# Side-chain changes at the interface of a nanobody with a ParE-like toxin domain

The target is a ParE-like toxin domain-containing protein from a Dehalococcoidia bacterium, possibly one domain of it: MKSRTEARFWRAVDRLTPEVRRRAGIAFRQFSEDPSTRSLEFKKVGEPSLCSVRVTDAVRALGYLEGDTITWFWIGLHDEYIRRIRTS

The starting binder is a nanobody (VHH): QVQLQESGGGLVQAGGSLRLSCAASGTDLSNYIRGWYRQAPGKEREFVATIFPAGSAEYADSVKGRFTISRDNAKNTVYLQMNSLKPEDTAVYYCAVDDFFRGEYLYWGQGTQVTVSS

This is the structural model for those sequences.
């Protein structure tokens, strides 16, 4: 699984604490090695290609899957994640 | 081929300042994490500072408040401003490019020597 990013993803990363950024790096490494890793809860959550992964209990990331490549556009708190997947 | 070239090292008295630069060629690194590491003789390479694509920076405790990392994406270059230098900062300084999604350093520079005399 390959990862790409939009610029808005990095602005969202900047809003995270250093600890959460470290946890995000671990989660994305696990995703790149094995997207089926249970703790990641990788799944389709809207539109034909909108997918999510779990970074921590409180933090989710969103991307669009096309082929073997996911383009990450957002990472943030679970409350905002719920709003985003309800409106997609 | 991606190449990283450090510059700005040298000999400086304790309390002085230096500014390191790391220019990259071969590909645009605007969406990559850029960082600085150092290795003193007989010691393992240690983390100094890192900067994320949107500008957030993180520092080792030993340099926080004295060193500042910055980037200029138009020049594909990352900088390390080193103030209030101490003899303990003496090392070869390396710049690096980190792929956040693979958890490994993609590219390393060849290093620039910083020597701080007491």

The site comprises the target's helical residues Phe9, Trp10, Arg11, Val13, Asp14, Pro18, Arg21, Ala24, Gly25, Phe28, Arg29 and Ser32, and its strand residues Ser3, Thr5 and Trp72. The binder's CDR2 loop lies against the stretch from Trp10 to Arg21, while CDR3 meets the aromatic surface around Phe9, Trp10 and Phe28. Numbering is sequential along each chain and follows no antibody scheme.

All structures and effects on binding described here are computed predictions, not laboratory measurements. Each mutant is made from, and compared with, the best design so far, called the template.

## CDR3 and the loops around target Trp10

The first mutant combines N31S in CDR1 with F101Y in CDR3 and ranks far lower than the starting template. Binder Phe101 rests against target Ser3, Thr5, Phe9, Trp10, Phe28 and Trp72, with a backbone hydrogen bond to Ser32. Tyr101 keeps the packing but loses that bond, while Ser31, like Asn31, only grazes the target. The added hydroxyl may fit poorly here, although the two changes are not separated.

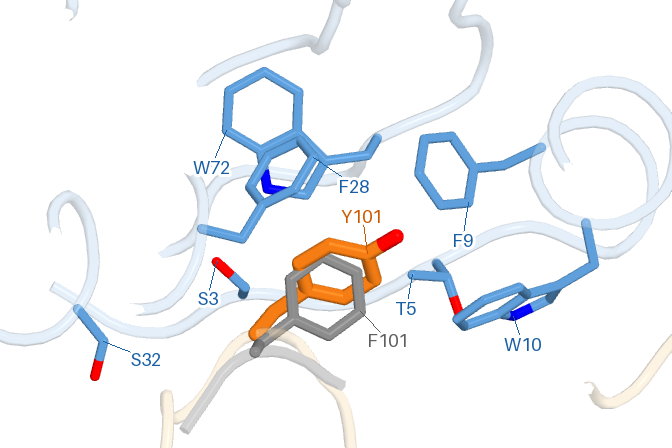
F101Y among target residues including Phe9, Trp10, Phe28 and Ser32, with the old side chain gray, the new one orange and the target blue. Each close-up shows one of several predicted models, with close polar atoms joined by dashes; the text goes by what most predictions agree on, which may be fewer bonds.

With N31L alone, the ranking is essentially unchanged. Binder Asn31 lightly brushes target Thr5 and Trp10, whereas Leu31 packs against Ala7 and Trp10 and forms a backbone hydrogen bond to Trp10. Binder Ile33 also reaches that tryptophan. These added contacts bring no predicted advantage, and the template keeps Asn31.

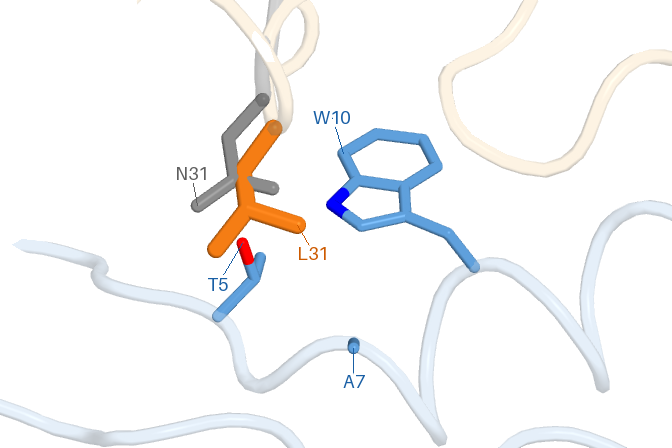
N31L beside target Thr5, Ala7 and Trp10.

Pairing P53M in CDR2 with F101Y makes the modelled interaction much weaker. In the template, binder Pro53 lies against target Trp10, but the mutant cannot be placed reliably, so its contacts are unknown. Exchanging a rigid proline for a flexible methionine may loosen CDR2, and the tyrosine may contribute as well.

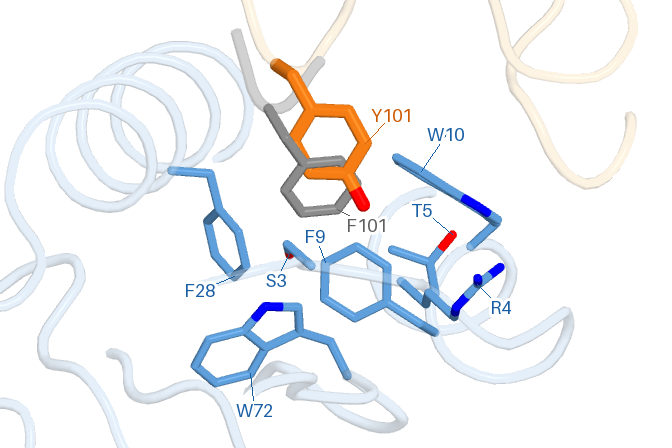
F101Y with target Ser3, Thr5, Phe9, Trp10, Phe28 and Trp72.

The CDR3 change R102K ranks about level with the template and is not carried forward. Both side chains are positively charged, and both make only glancing contact with target Arg29. Binder Ser56 and Glu58 lose their packing against target Asp14 and Pro18, respectively, at no evident cost.

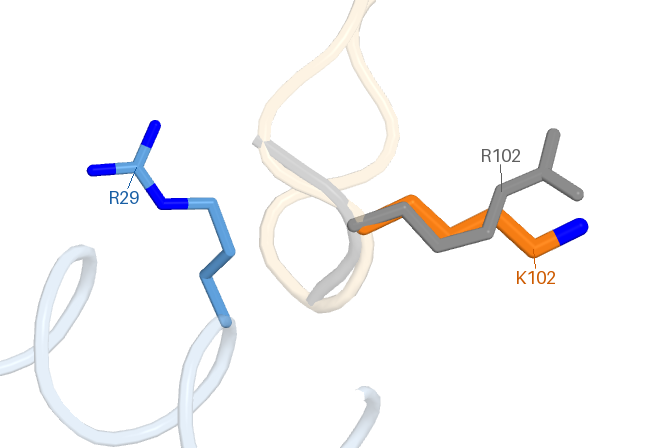
R102K next to target Arg29.

F100V, also in CDR3, is far inferior by the score. Binder Phe100 covers target Phe9, Trp10, Ala24, Gly25 and Phe28, whereas Val100 only skims Trp10, Gly25, Phe28 and Arg29. The small target residues Ala24 and Gly25 probably leave a hollow among the aromatic side chains that a phenyl ring can fill. Valine is also hydrophobic but appears too short to do so.

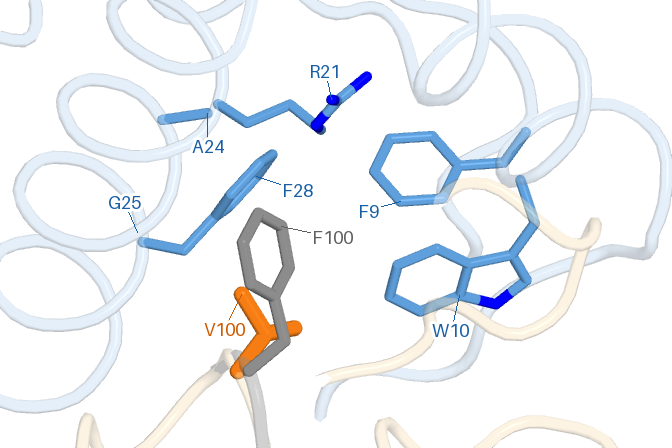
F100V facing target Phe9, Trp10, Ala24, Gly25 and Phe28.

A mutant carrying N31Y and F101Y ranks far lower. Both changes add bulk near target Trp10, one at a marginal contact and the other at a closely surrounded one. Crowding is plausible, but the prediction yields no dependable arrangement of the complex in which to check it.

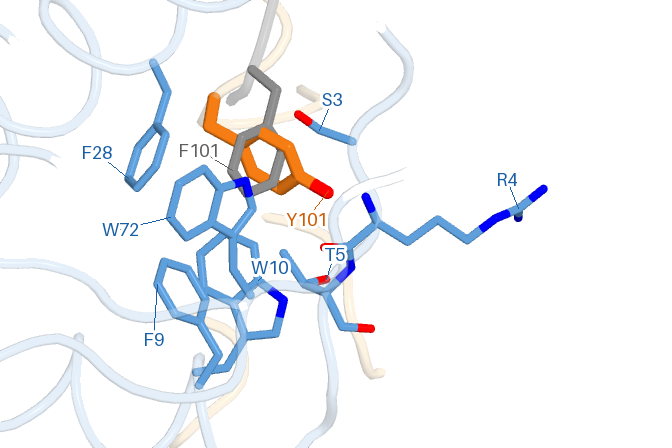
F101Y near target Ser3, Arg4, Thr5, Phe9, Trp10, Phe28 and Trp72.

## CDR2 at target Asp14 and Arg21, with the neighbouring loops

When S56R in CDR2 is combined with G103R in CDR3, the modelled interaction gets weaker. Binder Ser56 hydrogen-bonds to both Asp14 and Arg21 of the target. Arg56 still bonds to Asp14 but brings its positive charge close to Arg21, and binder Ala54 and Glu58 lose packing against target Asp14 and Pro18. Where Gly103 scarcely met target Arg29, Arg103 packs against it and forms a salt bridge with target Glu33. Repulsion and poorer packing in CDR2 may outweigh that gain.

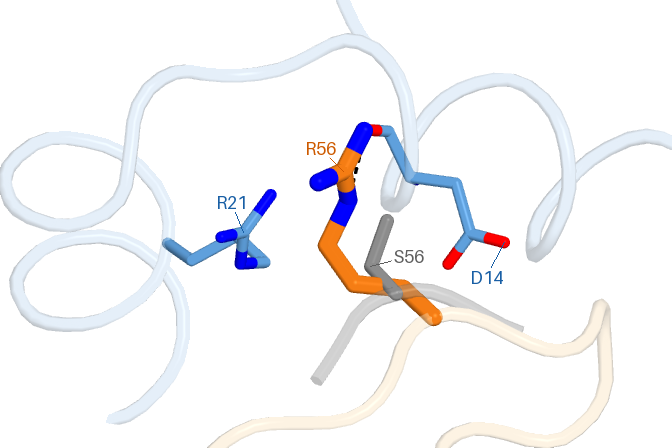
S56R beside target Asp14 and Arg21.

S56D on its own ranks far below the template. No trustworthy complex emerges, so the serine's hydrogen bonds cannot be compared with new contacts. A likely cause is the carboxylate placed next to target Asp14. With opposite target charges close together, a charge of either sign at binder position 56 risks meeting its like.

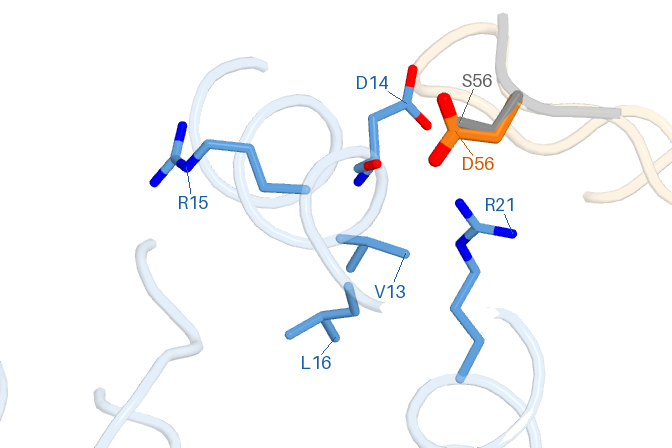
S56D laid onto the template's pose, with target Val13, Asp14, Arg15, Leu16 and Arg21.

The combination of F101Y and G103L is inferior by the score. Of the six target residues packed against binder Phe101, Tyr101 retains Ser3 and Phe28, and the bond to Ser32 is again absent. Leu103 only brushes target Gly25 and Arg29. Every mutant containing F101Y ranks lower, which suggests that the hydroxyl is unwelcome, although that change is never tested alone.

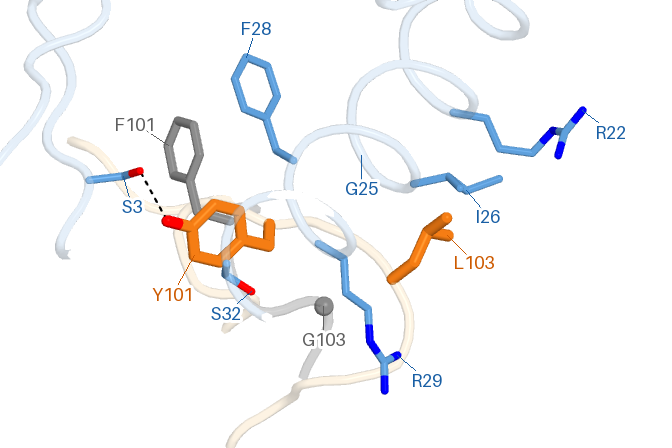
F101Y and G103L with target Ser3, Gly25, Phe28, Arg29 and Ser32.

With N31G and S56Q together, the modelled interaction becomes much weaker. The binder's position is too uncertain to assign contacts. Glutamine is neutral but may be too long for the place that Ser56 occupies beside target Asp14 and Arg21, and glycine may make CDR1 more mobile.

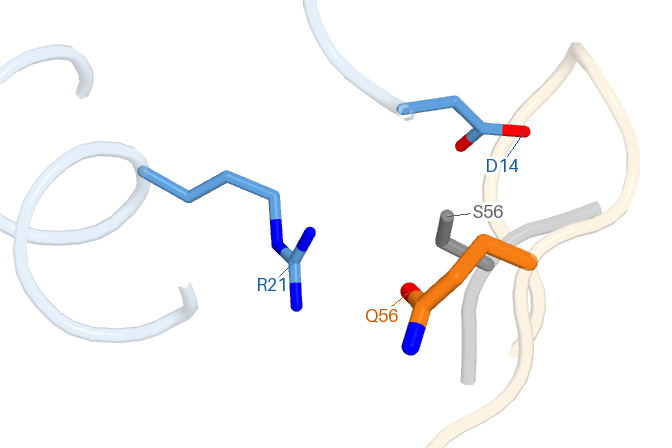
S56Q next to target Asp14 and Arg21.

E58H in CDR2 together with F101V ranks far lower. These changes remove both the carboxylate that pairs with target Arg21 and the ring that meets the target's aromatic surface. Either loss could matter, and without a reliable model of this complex their shares remain unknown.

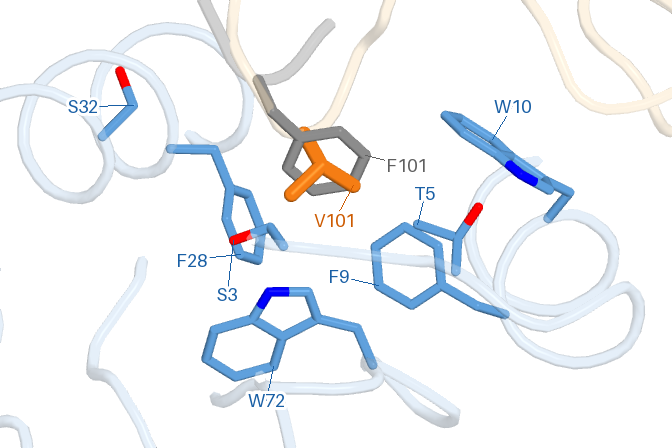
F101V among target Ser3, Thr5, Phe9, Trp10, Phe28, Ser32 and Trp72.

By the score, the single change P53N is far inferior. The mutant has no well-defined placement to compare with the packing of binder Pro53 against target Trp10. Proline may supply both a nonpolar surface and a backbone restraint that shapes CDR2, a reading also consistent with the mutant containing P53M.

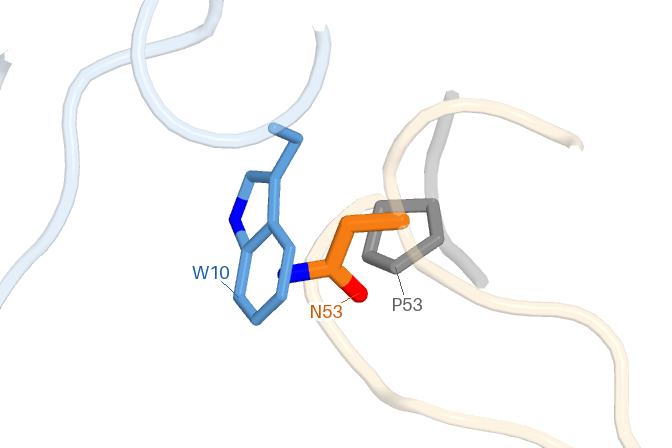
P53N laid onto the template's pose, beside target Trp10.

N31G alone ranks lower than the template. Gly31 keeps a faint contact with target Trp10 and loses the equally faint one with Thr5, which hardly explains the result. Since leucine is tolerated here, the cost may come from glycine's backbone flexibility.

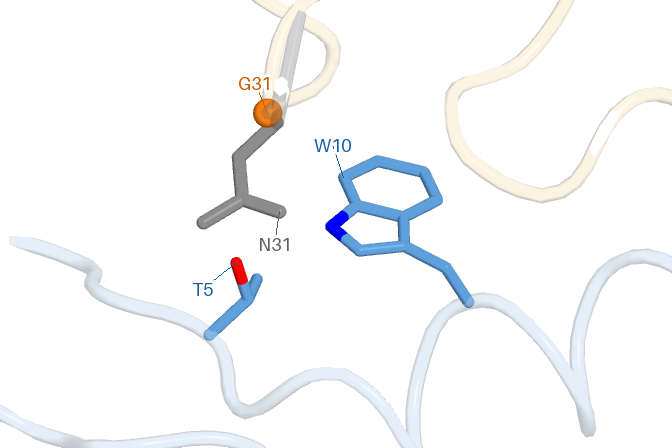
N31G near target Thr5 and Trp10.

Combining N31S with S56A makes the modelled interaction stronger, and this mutant becomes the template. Binder Ala56 keeps the backbone hydrogen bond and packing with target Asp14 but gives up the side-chain bonds to Asp14 and Arg21. Ser31 only grazes target Trp10, and binder Phe101 stops packing against that residue. The contacts do not account for the gain, and neither change can be credited alone. They do suggest that the hydroxyl of Ser56 is dispensable and that a small, uncharged residue suits the position.

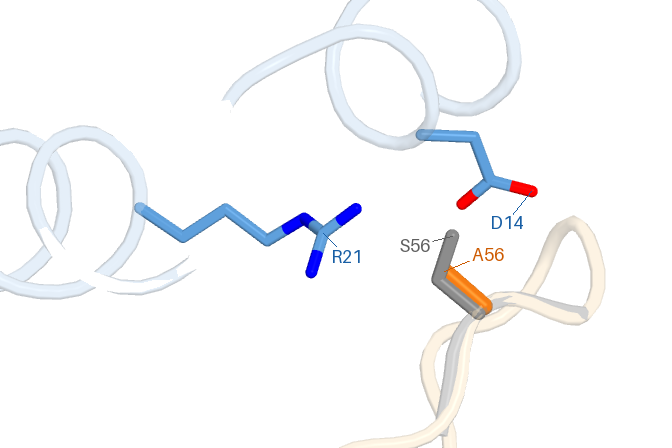
S56A beside target Asp14 and Arg21.

## The binder's aromatic residues and the CDR2 salt bridge

Against the new template, F100H with F101I ranks far lower. The two binder phenylalanines together cover target residues including Phe9, Trp10, Phe28 and Trp72, whereas the mutant has no reliably predicted binding mode. Histidine is smaller and more polar, and isoleucine lacks a flat ring, so both may match this surface poorly.

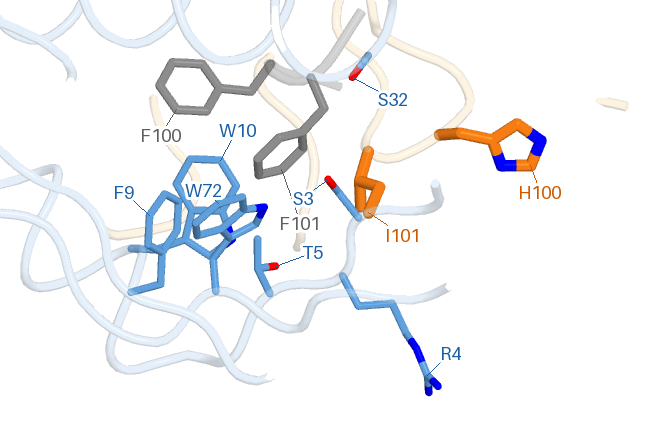
F100H and F101I laid onto the template's pose, with target Ser3, Thr5, Phe9, Trp10, Ser32 and Trp72.

F52Y in CDR2 leaves the modelled interaction about as strong as before and is not adopted. In this template, binder Phe52 lies against target Val13 and Arg21. Tyr52 keeps both contacts and also reaches Trp10, so there appears to be room for a hydroxyl on this ring.

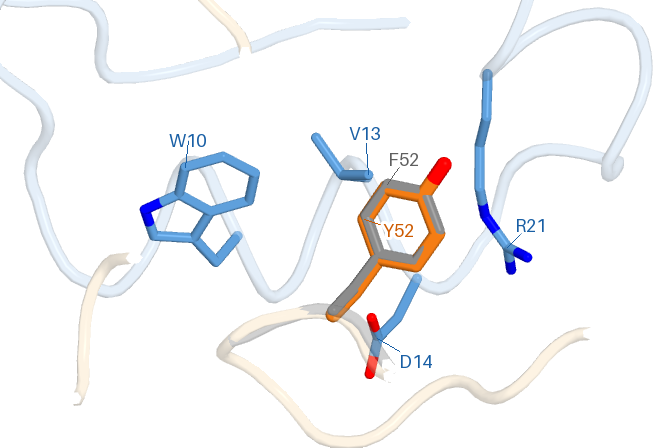
F52Y with target Trp10, Val13, Asp14 and Arg21.

At the same position, F52N is far inferior by the score. The complex is too uncertain for new contacts to be read. A short polar amide probably cannot replace a ring lying across target Val13 and the aliphatic part of Arg21. Together with the tolerance of tyrosine, this points to a preference for an aromatic side chain.

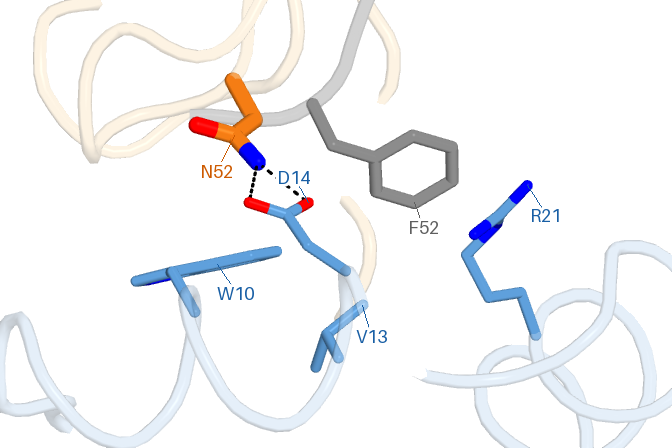
F52N with target Trp10, Val13, Asp14 and Arg21.

The CDR3 change Y105I ranks higher and is carried into the template. Neither Tyr105 nor Ile105 makes persistent contact with the target, but binder Phe52 and Phe101 both regain packing against target Trp10. The effect is presumably indirect, perhaps through the way position 105 supports the CDR3 loop.

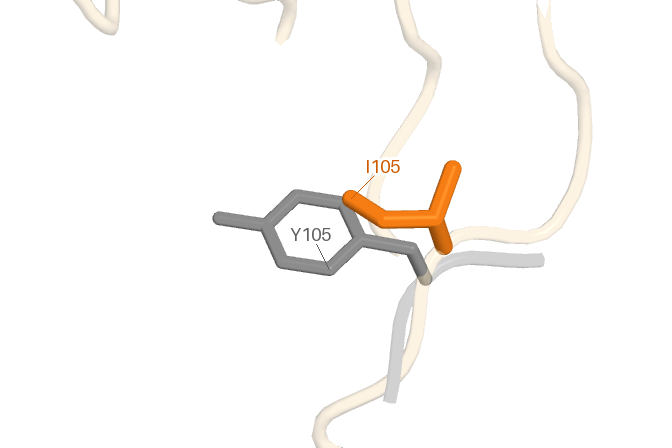
Y105I, with no target residue close enough to be drawn.

With E58I, the modelled interaction gets weaker. Binder Glu58 packs against target Pro18 and forms a salt bridge with Arg21, whereas Ile58 holds no lasting contact. Binder Phe100 also loses its packing against target Phe9. The missing charge pair is the simplest explanation, and the template keeps its glutamate.

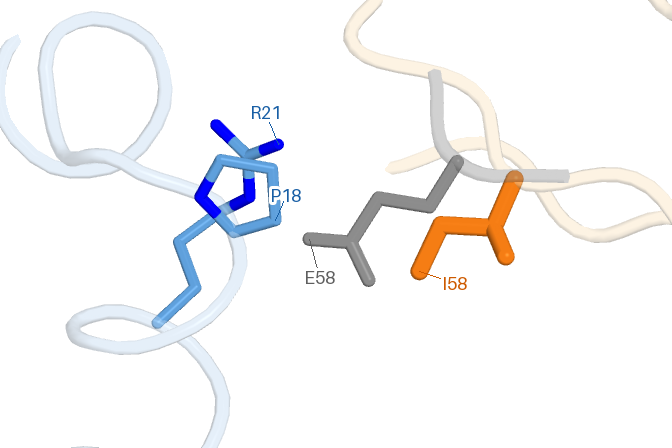
E58I near target Pro18 and Arg21.

## What the target wants from a binder

The best design overall carries N31S, S56A and Y105I, ranks higher than the starting nanobody and has a confidently predicted interface.

Its sequence is: QVQLQESGGGLVQAGGSLRLSCAASGTDLSSYIRGWYRQAPGKEREFVATIFPAGAAEYADSVKGRFTISRDNAKNTVYLQMNSLKPEDTAVYYCAVDDFFRGEILYWGQGTQVTVSS

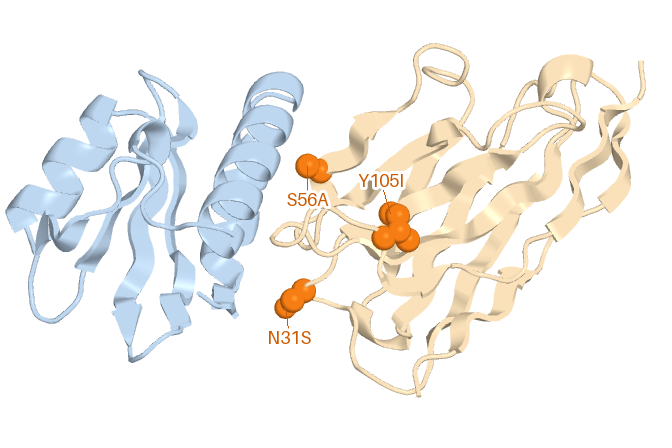
The whole final complex, with the target pale blue, the binder pale orange and the side chains changed by N31S, S56A and Y105I as orange spheres.

The predictions favor a binder that surrounds target Trp10 and its neighbours with rings. Binder Phe100 lies over target Ala24 and Gly25, and binder Phe101 reaches target Phe9, Phe28 and Trp72 while its backbone bonds to Ser32. CDR2 completes the patch with phenylalanine or tyrosine at position 52 and proline at 53.

On the charged side of the site, the favored arrangement has backbone hydrogen bonds from binder positions 55 and 56 to target Asp14, a small neutral side chain at 56, and a glutamate at 58 paired with target Arg21. At the periphery, binder position 31 accommodates asparagine, leucine or, alongside Ala56, serine, and position 102 accepts arginine or lysine. Isoleucine is preferred to tyrosine at 105, despite having no steady contact with the target.

The predictions argue against shrinking the rings at binder positions 52 and 100, replacing Pro53, putting a charge at 56, removing the charge at 58 or placing glycine at 31. Tyrosine and branched aliphatic residues at 101 are also disfavored, though only on the evidence of paired changes. Extra contacts at the rim do not by themselves improve predicted binding.